Interviewer: The target is a MerR family transcriptional regulator from Actinomycetes.

Its sequence: MRVGDMAAATGVSPRLLRYYEEQGLLAPERSAAGQRLYAADDVERVARIRRLLDAGLSTTVIAQILACVCGGTGDVEPCLDPMLQEELARIDAKLAQLAEHRGRLEAIIEREEGTRSSGGTRRDPALLLASKR

The starting minibinder: SSTSRLRNQLVLLKNFMSRLLRRLRRRAAEGGDDDLRRDIEQIEAAIRQLEELIRAVEALRAAGREPSEAEREEARRIMRRIHRMALRIIRRLR

The predicted pose of the binder on its target:
């Protein structure tokens, strides 16, 4: 099928389909006129790409997954488990970092709240908009 | 077609291996060892084998023939071995 039919079947724009090809996630053939020809299996492949992207995987990791020669729809080769485990570890590290950043901001906010409630500094009582306790 | 599907799988695996090769060569430029050099040689050989398979599939198509079940299974076996090798190499890089 040509790119227009592929876009209609997948809900993915022609530009995004070309991007997937550039990232090594699709390998459409070319017609005699040089036009991209997608196979029926490419519809399912695009759906799989989108699910993996929604899971937070990079296109580099997705290319590794899609290079697996396993039959069956939606299968992940057992040989890919270490890559998925490492990706989970990266996500866990990022979550810990964000939690730390959030905690630092909470501490700053609490100091600002305490300063306004306690009557503030000697020079700037007008900066305290909240009433005194 | 099944011939187009097999060709697509081979090309995707070759593209993946080519990306891995570029990553290994960058690492080697920073100071490689014998294990890294051996890994590069294995990836290069795998790419040549995949290129040979792609040419064979394209020749079958030009002759108006489909690959036999035995030919498809042999290609799958080769692709699985190559992919498994690539994953072992990737684990050592991490």
């Amino acid at each position: 099928m040509r790119v227009g039919d592929m876009a209609a079947a997948t809900g993915v724009s022609p530009r995004l389909l070309r991007y997937y090809e550039e990232q090594g996630l699709l390998a459409p053939e070319r017609s005699a006129a040089g036009q991209r020809l997608y196979a029926a299996d490419d519809v399912e492949r695009v759906a799989r790409i989108r699910r993996l992207l929604d899971a937070g995987l990079s296109t580099t990791v997705i290319a590794q997954i899609l290079a697996c020669v396993c039959g069956g729809t939606g299968d992940v080769e057992p040989c890919l488990d270490p890559m998925l485990q490492e990706e989970l570890a990266r996500i866990d590290a990022k979550l810990a970092q964000l939690a730390e950043h959030r905690g630092r901001l909470e501490a700053i906010i609490e100091r600002e709240e305490g300063t306004r409630s306690s009557g503030g500094t000697r020079r700037d009582p007008a900066l305290l908009l909240a009433s005194k306790r | 077609s099944s011939t187009s599907r097999l060709r697509n799988q081979l090309v995707l695996l070759k593209n993946f291996m080519s990306r891995l090769l570029r990553r290994l060569r960058r690492r080697a430029a920073e100071g490689g060892d014998d294990d890294l050099r051996r890994d590069i040689e294995q990836i290069e050989a795998a790419i040549r084998q995949l290129e040979e398979l792609i040419r064979a599939v394209e020749a079958l198509r030009a002759a108006g023939r489909e690959p036999s079940e035995a030919e498809r299974e042999e290609a799958r076996r080769i692709m699985r071995r190559i992919h498994r090798m690539a994953l072992r190499i990737i684990r050592r890089l991490r």

Designer: Every structure and outcome here comes from computation, with nothing measured in an assay.

Interviewer: What does H83A, in the binder's third helix, do?

Designer: Computed binding goes down. The histidine hydrogen-bonds to the backbone of target Q64 and rests against A67 and C68. Alanine's side chain cannot make that bond and fills less space, which probably explains the loss, though the mutant has no reliable placement on the target.

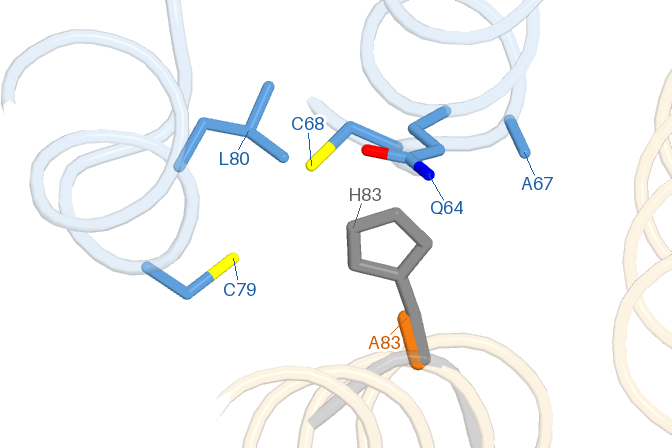
H83A laid onto the earlier pose near target Q64, A67 and C68, with the old side chain gray, the new one orange and target residues blue. Throughout, dashed lines are the polar contacts of just the one model drawn; a bond that most other predictions lack is treated as absent in the text.

Interviewer: And V11T/L12M/R94E?

Designer: It is expected to be a weaker binder. Originally, first-helix V11 touches target A27, L12 lies against target L25, L26, A27 and R45, and terminal R94 sits near the like-charged target R90. Reversing that charge looks sensible, but the mutant's position is uncertain, and no single swap can be blamed.

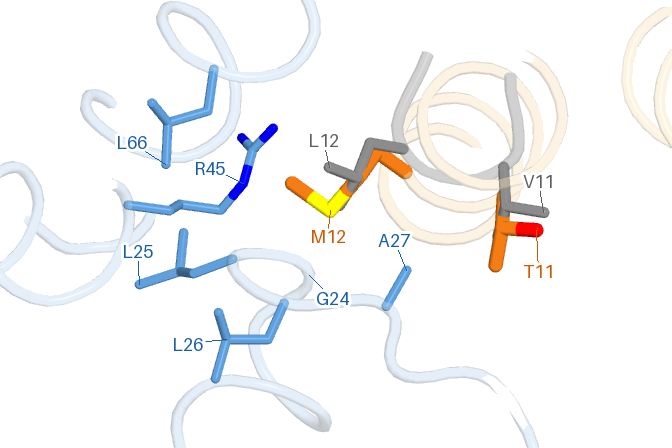
L12M and V11T beside target L25, L26, A27 and R45.

Interviewer: What about R91Q, in the third helix?

Designer: Computed binding hardly moves. The arginine has no consistent partner, and glutamine only grazes target E86, so little seems to be at stake. Binder R5 loses its packing against target D41 without apparent cost.

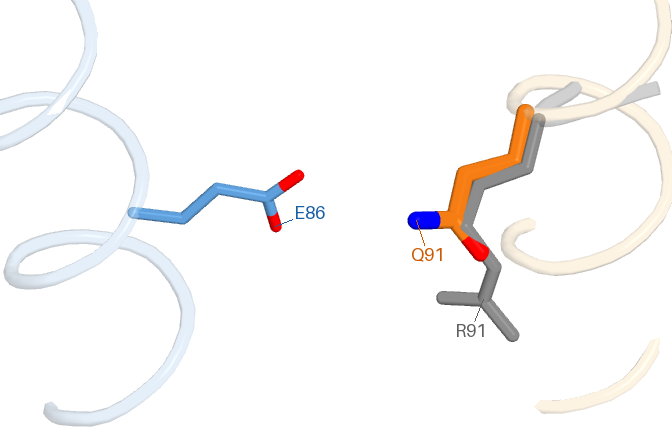
R91Q near target E86, with the old binder laid onto the new pose.

Interviewer: How does N8R/L12F/R19Q, all in the first helix, fare?

Designer: Computed binding falls, and the mutant cannot be placed with confidence. Before, N8 skims target A27 and D42, and R19 bonds to the backbone of target Q23. Larger residues at binder positions 8 and 12 might crowd the surface around target A27, but the swaps cannot be separated.

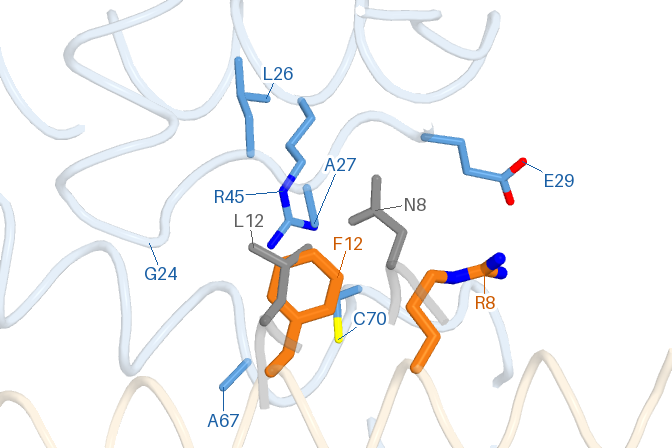
L12F and N8R near target L26, A27, E29 and R45.

Interviewer: And N8D/L12K/F16I, along the same helix?

Designer: A weaker binder is predicted, with no dependable pose. Lysine brings charge to leucine's largely nonpolar site, and isoleucine replaces a ring that lies against target Q64 and A67. Either could hurt, as could the aspartate. The starting design remains the running best.

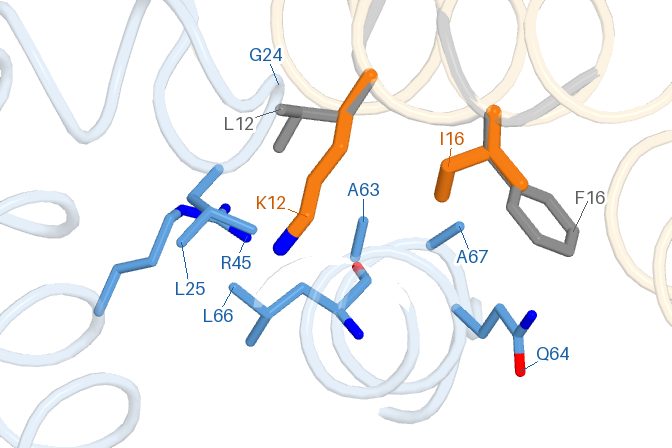
L12K and F16I laid onto the earlier pose, near target L25, R45, Q64 and A67.

Interviewer: What happens with L13N, also in the first helix?

Designer: Computed binding goes up sharply, making this the running best. Leucine scarcely reaches target A67, whereas asparagine sits against it and hydrogen-bonds to its backbone, which apparently favors a polar partner. Elsewhere, binder R80 gains contact with target V69, and binder R19 moves its backbone bond from target Q23 to E22.

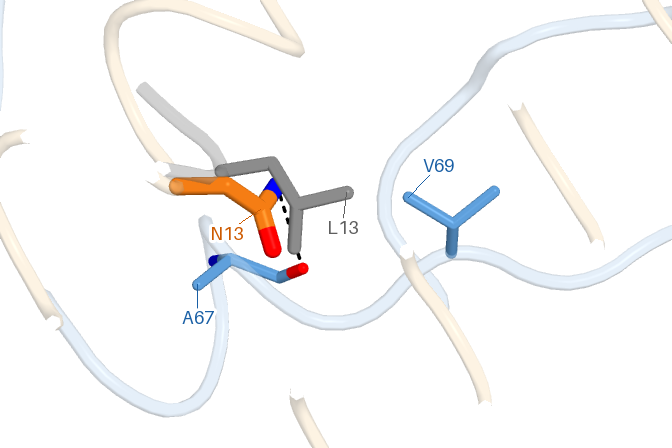
L13N beside target A67 and V69.

Interviewer: On that background, what does S4K/Q9M/R61L do?

Designer: It lowers computed binding. First-helix Q9 bonds to the backbone of target L66 and touches V69 and V76, while methionine makes only glancing contacts. In the second helix, R61L removes a salt bridge to target E29. Binder position 4 stays marginal either way, so the lost polar links are the likelier causes.

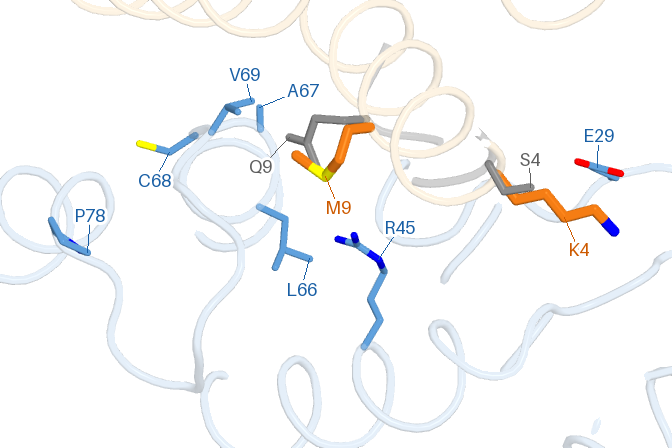
Q9M and S4K with target E29, L66, C68 and V69.

Interviewer: And R76K, in the third helix?

Designer: That is expected to be a stronger binder, and it is carried forward. Both residues touch target V69 and bond to the backbone of D75, but lysine also bonds to the backbones of G71 and G72. Its compact charged tip may fit this target loop better. Binder Q9 and E73 also gain backbone bonds, to target C68 and G74 respectively.

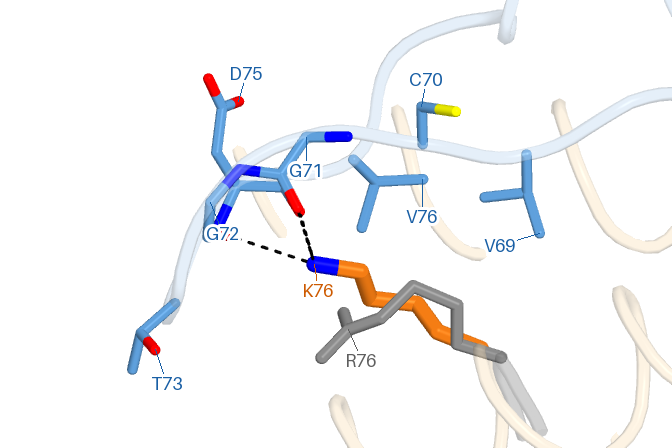
R76K with target V69, G71, G72, D75 and V76.

Interviewer: What about E73K, a turn earlier?

Designer: Computed binding drops steeply. Glutamate's bond to the backbone of target G74 disappears, and lysine finds no lasting partner. Binder K76 also loses its bond to target G71, and binder Q9 its bond to target C68. Lysine cannot accept a hydrogen bond as glutamate does, and its charge beside K76 may unsettle the hold on this loop.

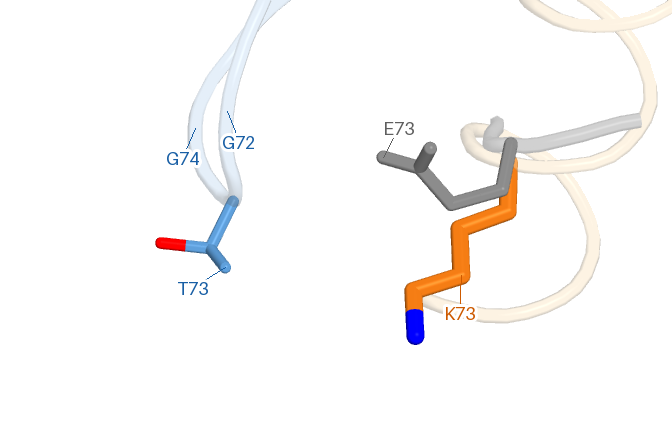
E73K near target G72, T73 and G74.

Interviewer: How about R7Y, in the first helix?

Designer: Predicted binding is about level, so the swap is not kept. Tyrosine leans on target E29 just as arginine does, suggesting that this contact needs no positive charge.

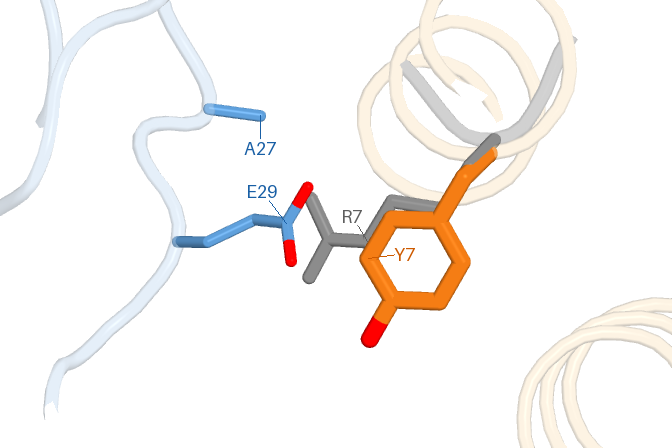
R7Y beside target A27 and E29.

Interviewer: And R7E/E73D/I90T?

Designer: This mutant is expected to bind more weakly. Binder E7 puts a negative charge near target E29, a plausible penalty. Binder D73 keeps the backbone bond to target G74, and position 90 only brushes target Q64 before and after. Repulsion is the most visible explanation, though it is not isolated.

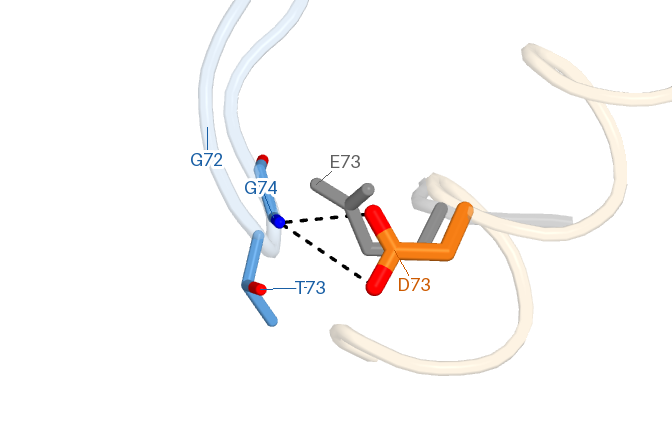
E73D with target G72, T73 and G74.

Interviewer: What comes of R72I/I82L/L87R, all in the third helix?

Designer: Computed binding rises, and all three join the running best. Binder L87 touches target Q64, while arginine there lies along target M83 and forms a salt bridge with E86, using both its hydrocarbon stem and its charged tip. Binder I72 settles against target G74, which the old arginine hardly reaches. Position 82 has no stable target contact either way. The gain belongs to the set.

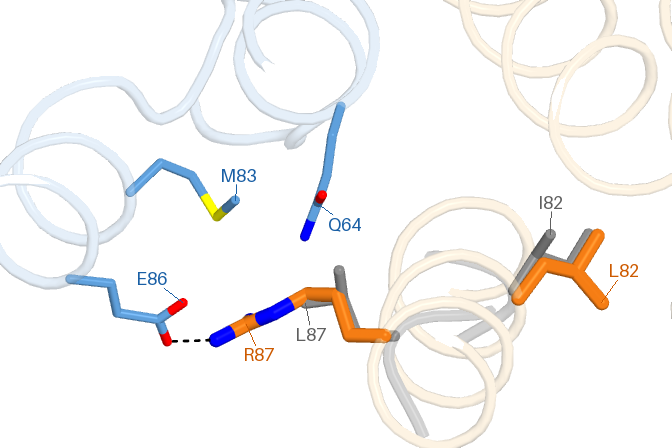
L87R and I82L with target Q64, M83 and E86.

Interviewer: And R61K, in the second helix?

Designer: There is essentially no change in computed binding. Lysine preserves the salt bridge to target E29, so either positive residue seems to serve. The running best keeps arginine.

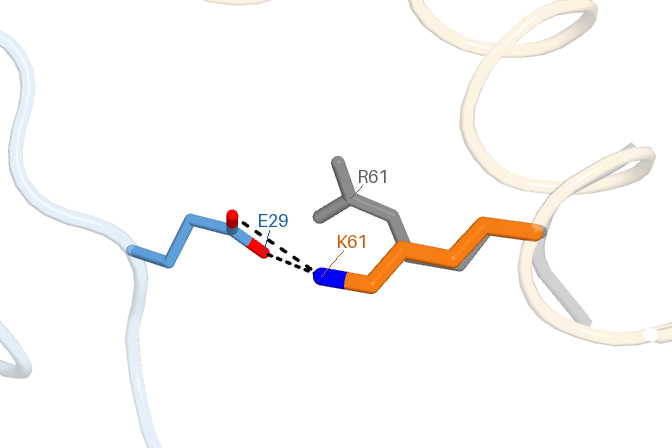
R61K beside target E29.

Interviewer: What does R7Y/N13I/E73Q do?

Designer: Computed binding goes down. Each swap gives up a hydrogen bond to the target backbone: position 7 to A27, 13 to A67 and 73 to G74. Since R7Y alone is neutral on an earlier background, the other two are more suspect. Isoleucine still touches target A67, hinting that packing alone cannot replace asparagine's bond.

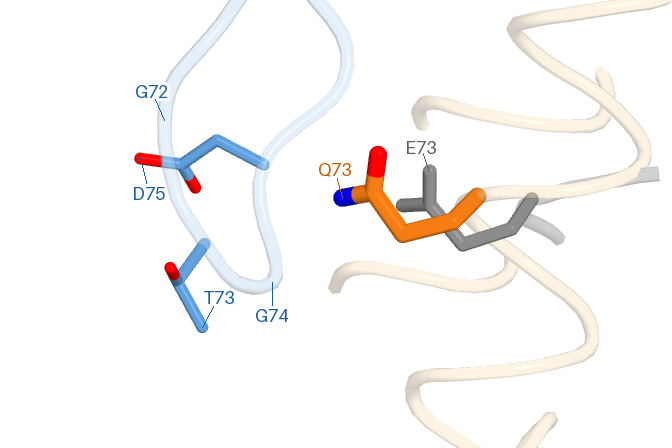
E73Q near target G72, T73, G74 and D75.

Interviewer: And N15Q/R19I/I90F?

Designer: A stronger binder is expected, and it becomes the running best. Where binder I90 just skims target Q64, phenylalanine spreads across T60, V61 and Q64. Binder Q15 retains the contact with target G24, while R19I trades hydrogen bonds to target Q23 and T60 for faint contacts. Binder L12 also gains packing against target A27 and L66. The broad ring may drive the improvement, but no mutant tests it alone.

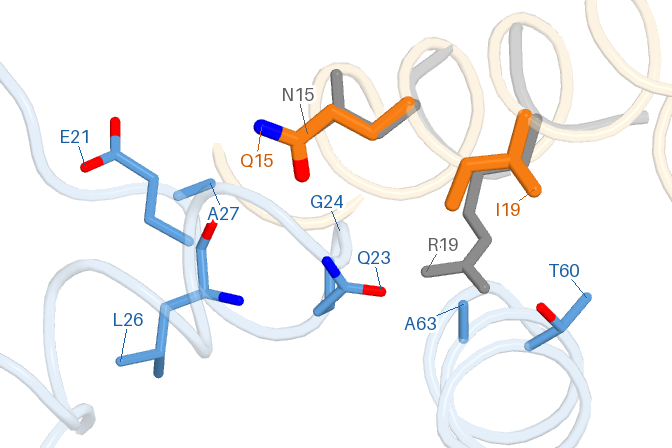
R19I and N15Q near target Q23, G24, T60 and A63.

Interviewer: What about R87K?

Designer: Computed binding holds steady, and arginine stays. Lysine keeps the salt bridge to target E86 but loses the packing against Q64 and M83, which suggests that charge matters more here.

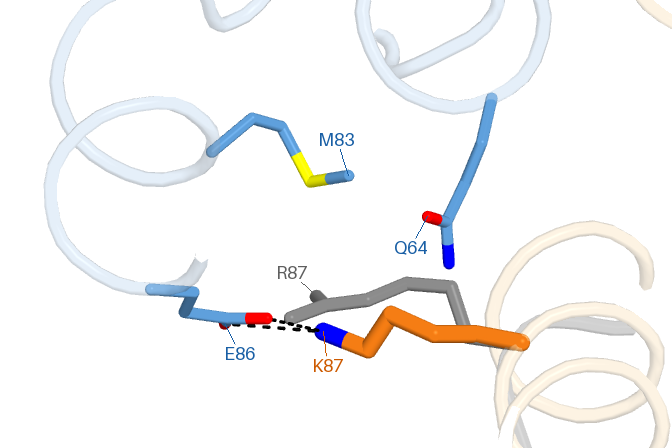
R87K with target Q64, M83 and E86.

Interviewer: And R7P?

Designer: Predicted binding weakens. By now R7 bonds to the backbones of target A27 and P28 and rests on E29, and proline keeps none of this. It may also distort the first helix, which would fit binder R5 losing its salt bridge to target D75 and binder L6 leaving target V76.

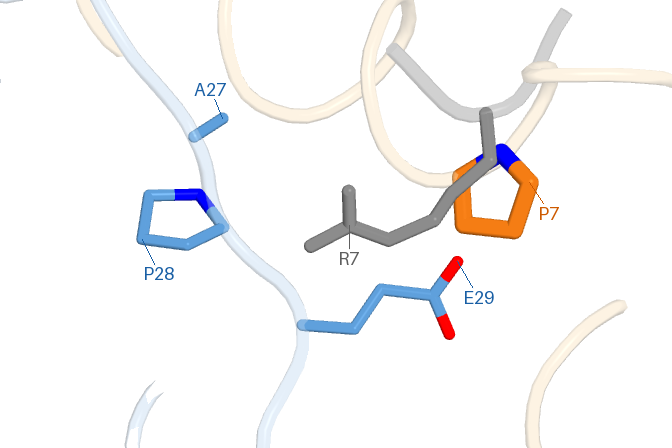
R7P beside target A27, P28 and E29.

Interviewer: How does L12E/F90Y/R91Y fare?

Designer: It is expected to be a much weaker binder, and its placement is unreliable. Glutamate puts a charge where leucine nestles among target L25, L26, A27 and L66, which is probably costly. But the mutant also adds a hydroxyl to the ring at 90 and removes binder R91, now paired with target E86, so the causes may be shared.

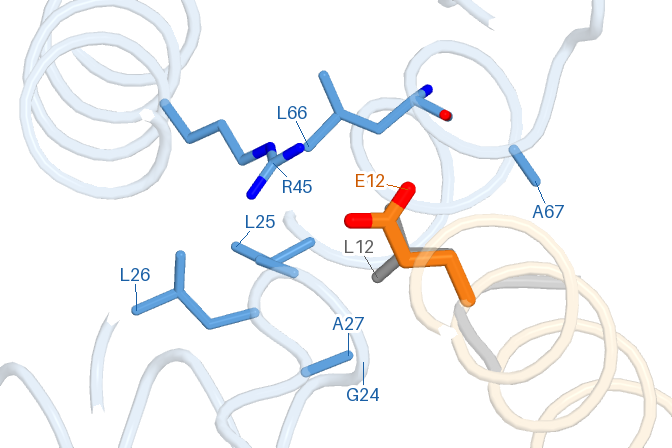
L12E laid onto the earlier pose, among target L25, L26, A27 and L66.

Interviewer: And N8D by itself?

Designer: Computed binding declines. Asparagine rests against target R45. Aspartate makes a salt bridge with it, but also comes close to the negative target D42, and binder L12 loses contact with target L66. Those costs seem to outweigh the new pairing.

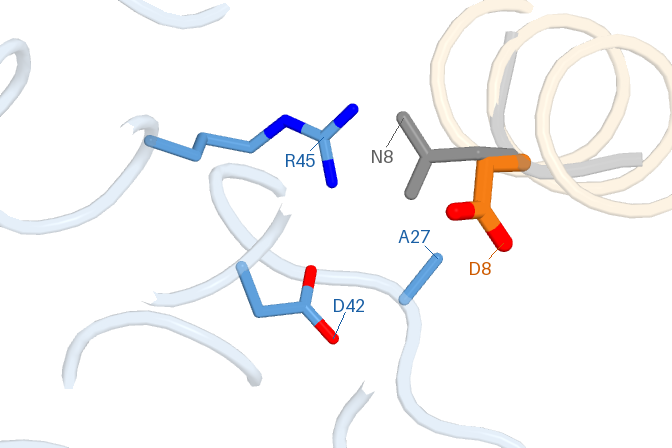
N8D with target A27, D42 and R45.

Interviewer: Which design comes out best overall?

Designer: The one carrying L13N/N15Q/R19I/R72I/R76K/I82L/L87R/I90F. It is predicted to bind far more strongly than the start, with a confidently modelled interface.

Its sequence: SSTSRLRNQLVLNKQFMSILLRRLRRRAAEGGDDDLRRDIEQIEAAIRQLEELIRAVEALRAAGREPSEAEIEEAKRIMRRLHRMARRIFRRLR

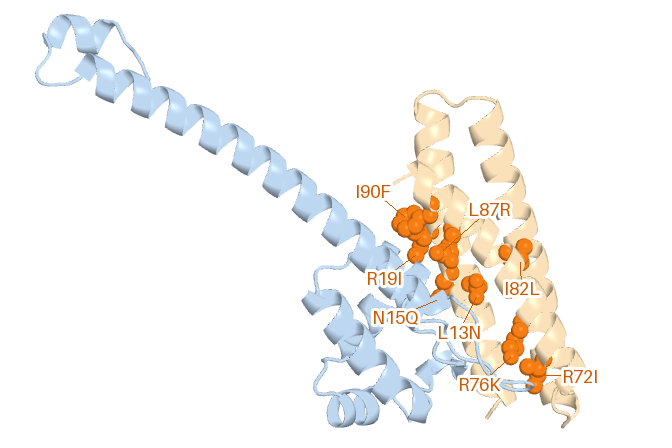
The whole final complex, with the target pale blue, the binder pale orange and side chains that differ from the start as orange spheres.

Interviewer: So what does this target want from a binder?

Designer: The predictions favor polar side chains that hydrogen-bond to the target's backbone from Q64 through D75. The clearest evidence is for binder asparagine 13, lysine 76, glutamate 73 and histidine 83, each supported by a single swap. Glutamine 9 appears to play a similar part.

They also seem to favor nonpolar packing, with leucine at binder position 12 against target L25 to A27 and L66, and phenylalanine at 90 across target T60, V61 and Q64, though that evidence comes from combined swaps. Binder positions 61 and 87 pair with target E29 and E86 respectively, and arginine or lysine serves at either. Position 8 does better with neutral asparagine than with aspartate.

The predictions argue against lysine at binder position 73, alanine at 83 and proline at 7, and, less directly, against a charge at 12 or an acid at 7. They also discourage trading a backbone hydrogen bond for a nonpolar contact around target A67, or adding a salt bridge that brings a like charge close.